The target is an acetyltransferase from Pseudomonadota. The site combines a helix bearing basic side chains, several neighbouring loops and nearby strands. The binder is a 70-residue minibinder.

Target sequence: MRIATLIPTDVAAYRALMLEAYEQAPDAFTTTADEREAEPESWWVKRMGSAVGLATSFGAWQGSSLVGTVALKYSAKPKTLHSALVLGMYVQPEQRGKGIGLALLNAAIAAASARPEVLALTLTLTEGNAPALRLYRSAGFVSWGTQPQAIRTSAGLKGKVHMSLALSKSHAPEA

Starting binder: SERELLLIFIKDLIKYARKRANTPKMRAALAILEYLKEKIENGEELSPEDLRAYYIVEEILESMKDNDNF

Structure prediction before any mutation:
């Protein structure tokens, strides 16, 4: 199992994995698989990340097979340059319980931490998603609010849980 | 090339925005994108301010497609 930054030549694997995610866990996403399937390959490159843009993605590889992913999106707005969004977390069901989700999340945290201007990560998850909540808490994320009635699911309207992680920044001693 | 990839991204966003150009915000977003597209096609470099404008417009338009991260 190898964790690596995804590059544009990985886009076919990324698209296939994310379309699987929309189909397997529709209640975790506000967008349907059909809506995403209609997007051109260039949109998937942009979402996954490239040398141009504010997105970067990490993949978990089992040999040549992409089995998990997470994305990180930085902000361009002056008042929010300090905040980055974690999104698009998915690990194939057969690969769960092996620490892959945490390894992906730690790669995203490390990448964000390497940017001195980034001080916090944020994310959202569907209310009631206990496995995701446990994963994010294990990485140090703290829940700070729930937006009620944020998404329609097979079990009715659910809230959207908002979490954040304050990034530790070393401060160089004064000479 | 990064320049060619950025032009592709801008053209995709223009297509999306033109289908929704019924509000002042969407028309302003479209105008910014068309300005950037023309600048690249004319062989001009985008300034840091131009790139920031691109990223802000991209963020606005993609947020209208709802976030996928639950």
């Amino acid at each position: 199992m190898r964790i690596a930054t995804l590059i544009p030549t990985d886009v076919a694997a990324y698209r296939a994995l994310m379309l699987e995610a929309y189909e397997q866990a529709p209640d975790a996403f506000t967008t349907t698989a059909d809506e995403r399937e209609a997007e051109p390959e260039s949109w998937w490159v942009k979402r996954m990340g490239s040398a141009v843009g504010l997105a970067t993605s990490f993949g978990a590889w089992q040999g040549s097979s992409l089995v998990g992913t997470v994305a990180l999106k930085y902000s361009a707005k002056p008042k929010t340059l300090h905040s980055a969004l974690v999104l698009g977390m998915y690990v194939q069901p057969e690969q769960r319980g092996k620490g892959i989700g945490l390894a992906l999340l730690n790669a995203a945290i490390a990448a964000a931490s390497a940017r001195p201007e980034v001080l916090a990560l944020t994310l959202t998850l569907t209310e009631g998603n206990a496995p995701a909540l446990r994963l994010y808490r294990s990485a140090g994320f703290v829940s700070w609010g729930t937006q009620p009635q944020a998404i329609r699911t097979s079990a009715g309207l659910k809230g959207k849980v908002h979490m954040s992680l304050a990034l530790s920044k070393s401060h160089a001693p004064e000479a | 090339s990064e320049r060619e990839l950025l032009l592709i991204f801008i053209k995709d966003l223009i297509k999306y925005a033109r289908k929704r150009a019924n509000t002042p915000k969407m028309r302003a977003a479209l105008a910014i994108l068309e300005y950037l597209k023309e600048k690249i096609e004319n062989g001009e470099e985008l300034s840091p301010e131009d790139l920031r404008a691109y990223y802000i417009v991209e963020e606005i338009l993609e947020s209208m497609k709802d976030n996928d991260n639950f």

All structures and binding effects here are computed, not measured, and may be mistaken. Each design is compared with the template, the best binder so far.

## Design 1

What do R52Q and I56L do in the binder's third helix? They are predicted to be tolerated, with no clear gain, so the template stays. Q52 hydrogen-bonds to the backbone of target A76, where arginine had no steady partner, and L56 reaches target K77 as well as A76. Binder L5 loses target V52, which may offset these additions.

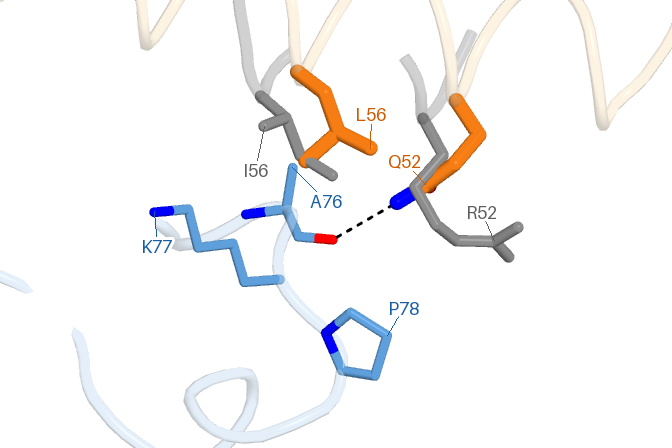
I56L and R52Q near target A76, K77 and P78, with old side chains gray, new ones orange and target residues blue. The close-ups each come from a single predicted structure, whose polar contacts are dashed; the text counts only contacts that most of the models share.

## Design 2

How does the binder fare with E58I and F70L? Predicted affinity falls sharply, and both are dropped. The model cannot place this binder reliably. Isoleucine cannot replace E58's salt bridges to target K46 and K73, and leucine is smaller than the terminal ring that lay against target A28, F29, L125 and T126. Either loss could matter.

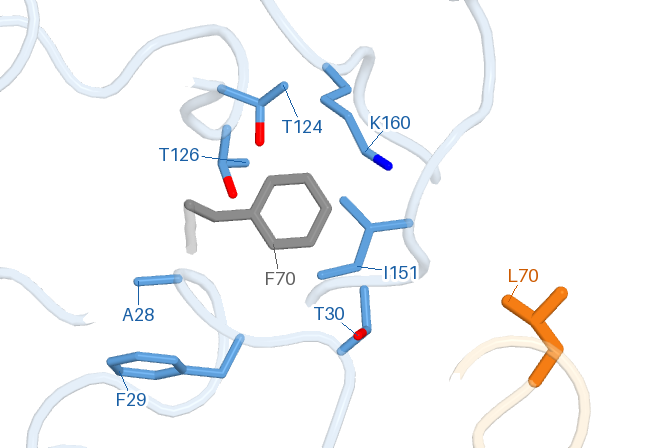
F70L laid onto the earlier pose, near target A28, F29 and T126.

## Design 3

What follows from Y55L alone, in the third helix? This is a better predicted binder and becomes the template. Leucine keeps tyrosine's packing on target G53 and L54 but gives up A76. Binder E59 gains a hydrogen bond to target S75, and binder F70 reaches target L87. The smaller side chain may let the helix settle closer to the target's loops.

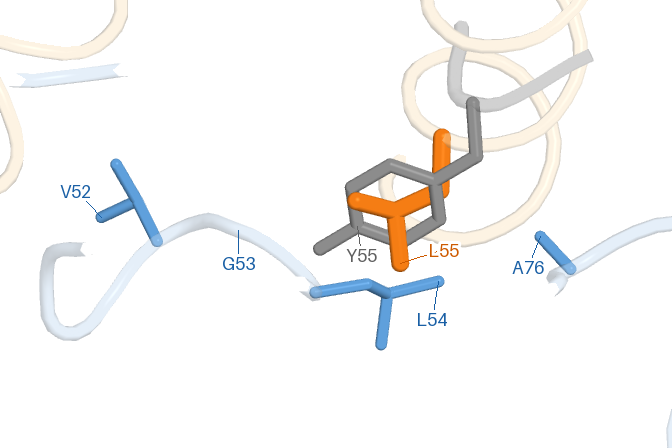
Y55L beside target G53, L54 and A76.

## Design 4

What about L5R in the first helix, with F70M? The pair is predicted to be very damaging and is discarded. No reliable pose emerges. Arginine puts a charge where leucine met target V45, while flexible methionine replaces a ring resting on target F29, L87 and G88. Both plausibly weaken nonpolar packing.

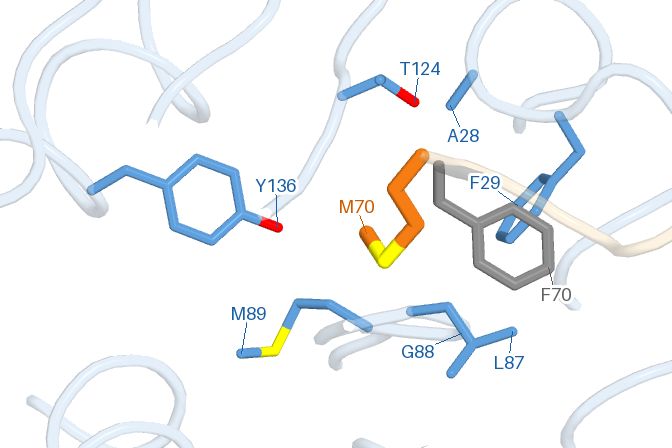
F70M near target F29, L87 and G88.

## Design 5

How do L51M and S63E affect the complex? They are predicted to stabilize it, and both enter the template. Neither of these third-helix positions had a steady partner. Now M51 grazes target V52, and E63 forms a salt bridge with target K77. That charge pair is a plausible contributor, but the binder's tail also rearranges: D66 pairs with target R47, while D68 releases target Y22 and R36.

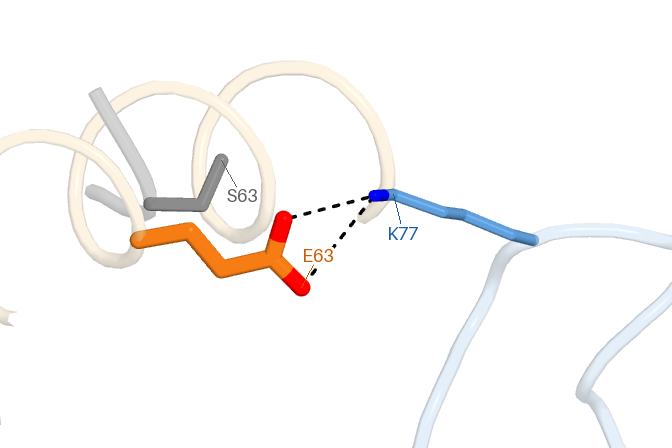
S63E beside target K77.

## Design 6

What happens with L5A and L55V? Predicted affinity decreases steeply, so the template stands. The binder's placement becomes uncertain. Both changes shorten leucines, one lying on target V45 and V52, the other on target G53 and L54, and the smaller groups may not reach those surfaces.

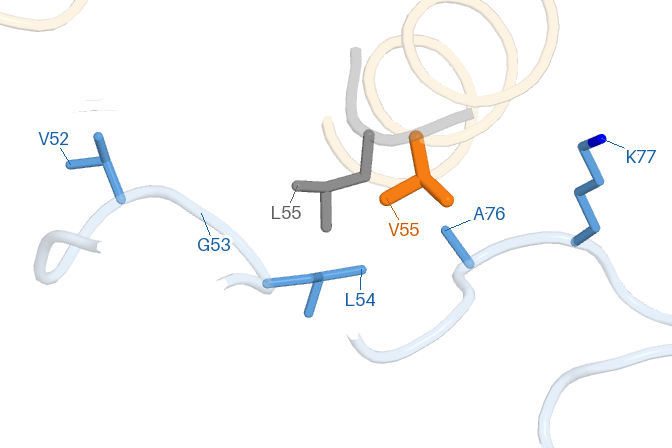
L55V laid onto the earlier pose, near target G53 and L54.

## Design 7

Where do M51E, E62L and D66G lead? They give a much poorer predicted binder and are set aside. Position 51 loses its light touch on target V52. L62 gives up glutamate's hydrogen bond to target W43 and salt bridge to K46, and G66 in the tail gives up salt bridges to target R36 and R47. Binder E58 also loses its lysine partners. New contacts elsewhere apparently cannot compensate for so much lost charge pairing.

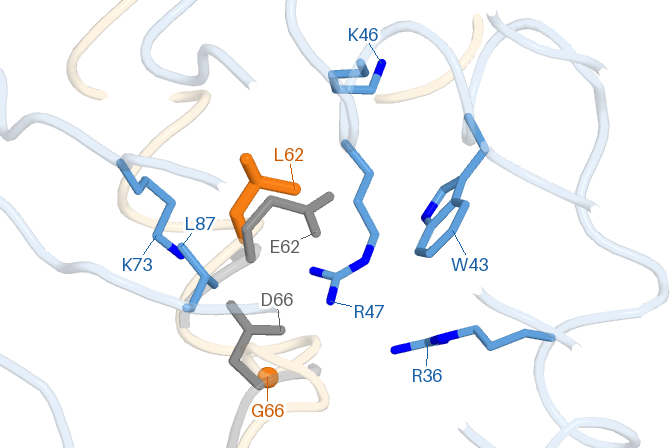
E62L and D66G near target R36, W43, K46 and R47.

## Design 8

What is the effect of E2D, D68S and F70W? Predicted affinity rises, and all three join the template. In the first helix, D2 keeps target V52 but loses A51. Position 68 has no steady partner before or after. W70 retains a backbone hydrogen bond to target T30 and packs on target R47, A71 and L87, where phenylalanine lay on T30 and K160. The broader ring may fill this area better, though its effect is not isolated.

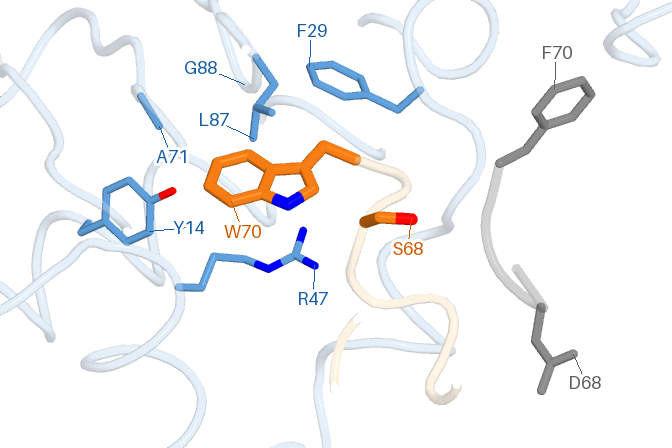
F70W and D68S near target R47, A71 and L87, with the old binder laid onto the new pose.

## Design 9

What comes of E59R and I60V in the third helix? They are predicted to destabilize the complex severely, and neither is kept. E59 hydrogen-bonded to target S75 and the backbone of A76 and K77. Arginine loses these bonds and brings positive charge close to K77, probably repelling it. V60 loses a faint contact with that lysine, and binder E63 loses its salt bridge there.

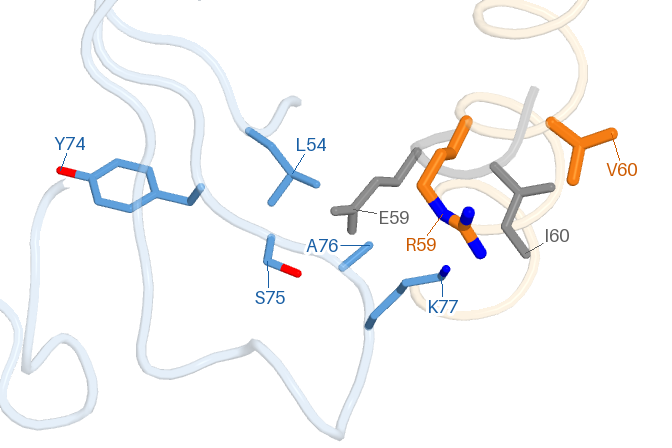
E59R and I60V beside target S75, A76 and K77.

## Design 10

How do E58Q, I60F and E62R fare together? Predicted affinity falls a long way, leaving the template in place. There is no dependable pose to inspect. The changes remove acids near target K46, reverse the charge of its salt-bridge partner E62, and add bulk near target K77. Repulsion from K46 is one plausible cause.

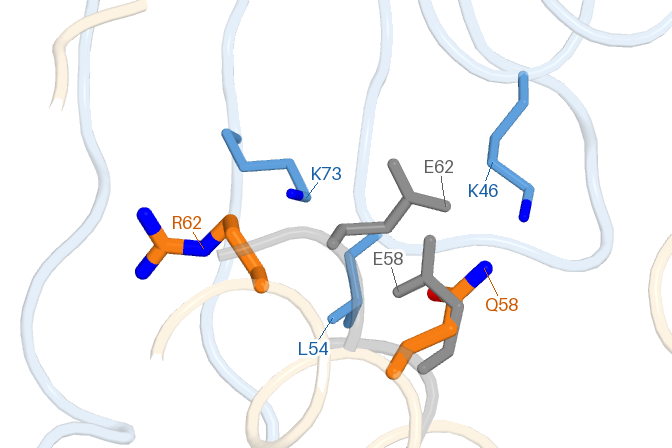
E62R and E58Q laid onto the earlier pose, near target K46, L54 and K73.

## Design 11

What do M51A and E59D bring? This is a far poorer predicted binder, and it is not carried forward. A51 no longer brushes target V52. D59 keeps hydrogen bonds to target S75 and A76 and gains salt bridges to K73 and K77, but loses the bond to K77's backbone and packing on S75. Glutamate's reach may matter, although the contacts do not readily explain so large a drop.

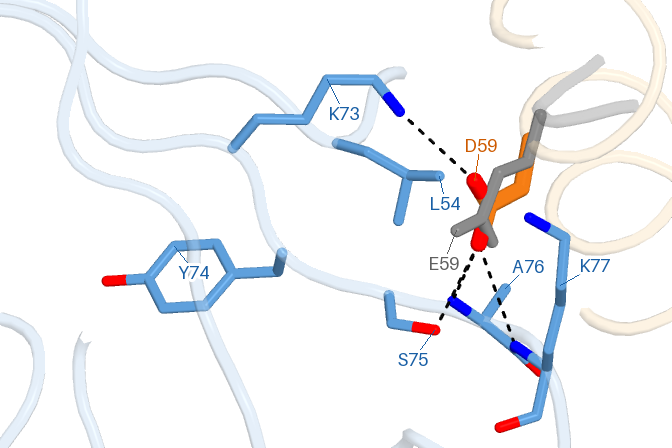
E59D among target K73, S75, A76 and K77.

## Design 12

What results from E58D with D66G? The pair is predicted to be advantageous and updates the template. E58 only skimmed target K46 and L54, whereas the shorter D58 forms a salt bridge with K46, a likely source of the gain. Position 66 just grazes target R36 before and after, so glycine, also present in design 7, now removes no salt bridge.

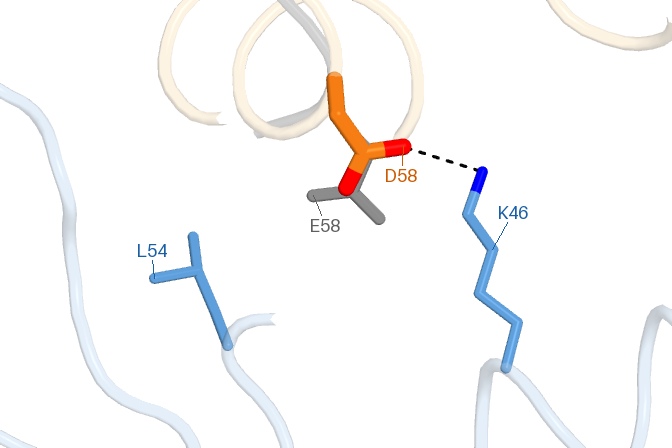
E58D beside target K46 and L54.

## Design 13

How does the binder respond to D2E, A21P and I56L? Predicted affinity is about level, and the template stays. E2 regains target A51, and L56 again adds target K77. Position 21, in a binder loop, has no steady target contact either way. The extra packing seems to add little.

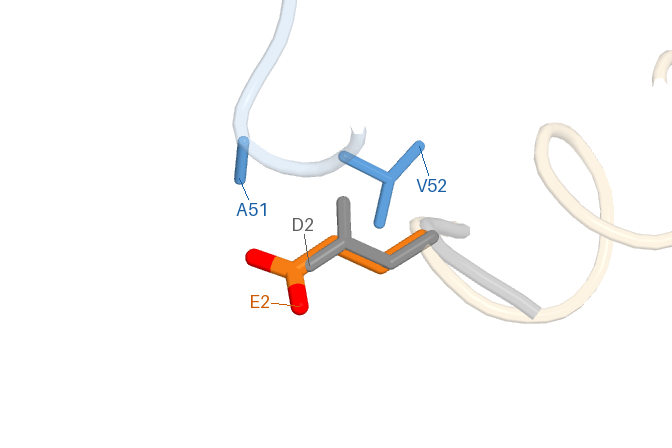
D2E near target A51 and V52.

## Design 14

And D2E paired with E45P? They are predicted to be tolerated without benefit and are not adopted. E2 again touches target A51 alongside V52, while binder loop position 45 makes no lasting contact. Either acid appears to serve at position 2.

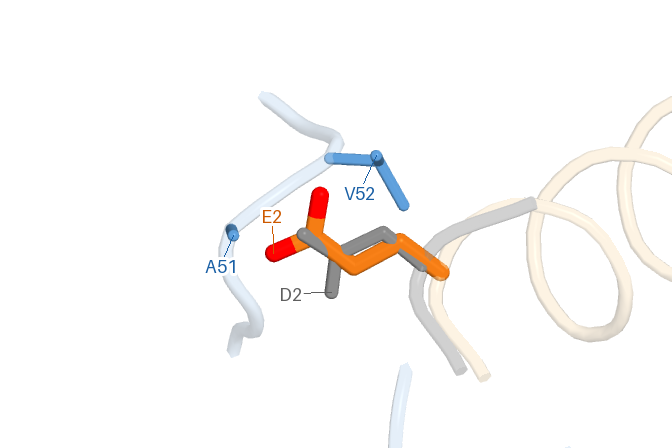
D2E beside target A51 and V52.

## Design 15

What do L5I, Y54R and I56A produce? Predicted affinity decreases greatly, and all are rejected. The model finds no convincing placement. Isoleucine reshapes the contact with target V45, arginine puts positive charge near target K46, and alanine trims the side chain resting on target A76. Their effects cannot be separated.

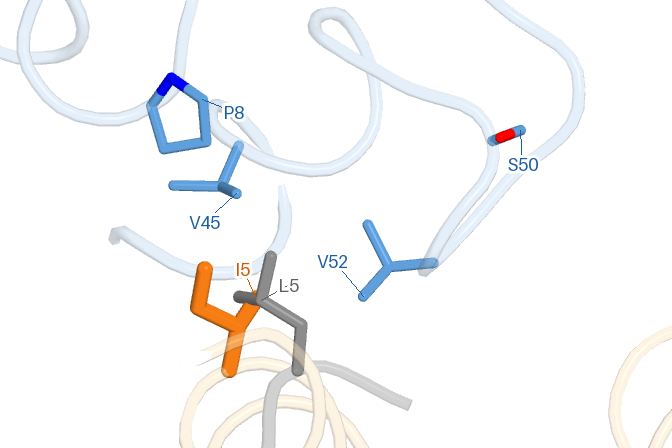
L5I near target P8, V45 and V52.

## What the target asks for

Design 12 is the best overall, a far better predicted binder than the start, with a confidently modelled interface. It carries E2D, L51M, Y55L, E58D, S63E, D66G, D68S and F70W.

Final binder: SDRELLLIFIKDLIKYARKRANTPKMRAALAILEYLKEKIENGEELSPEDMRAYLIVDEILEEMKGNSNW

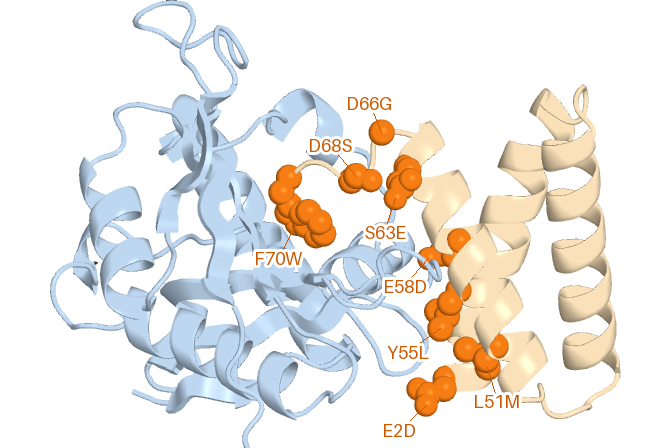
The final complex, with the target pale blue, the binder pale orange and side chains that differ from the start as orange spheres.

The predictions favor an acidic face on the binder's third helix: D58 and E62 toward target K46, E63 toward target K77, and E59 hydrogen-bonding to the target's S75–K77 loop.

They also favor nonpolar packing, with binder L5 and F9 on target V45, K46 and V52, leucine at 55 on target G53 and L54, and isoleucine or leucine at 56 on target A76. In the binder's tail, N67 and N69 hydrogen-bond to target R36 and R47, and a large aromatic at 70 lies on target R47, A71 and L87.

The models argue against positive charge facing the target's lysines, removing the acids at 58 and 62, shortening E59, replacing L5, or putting a non-aromatic residue at 70. Each of these came with other changes, so the individual warnings remain inferences.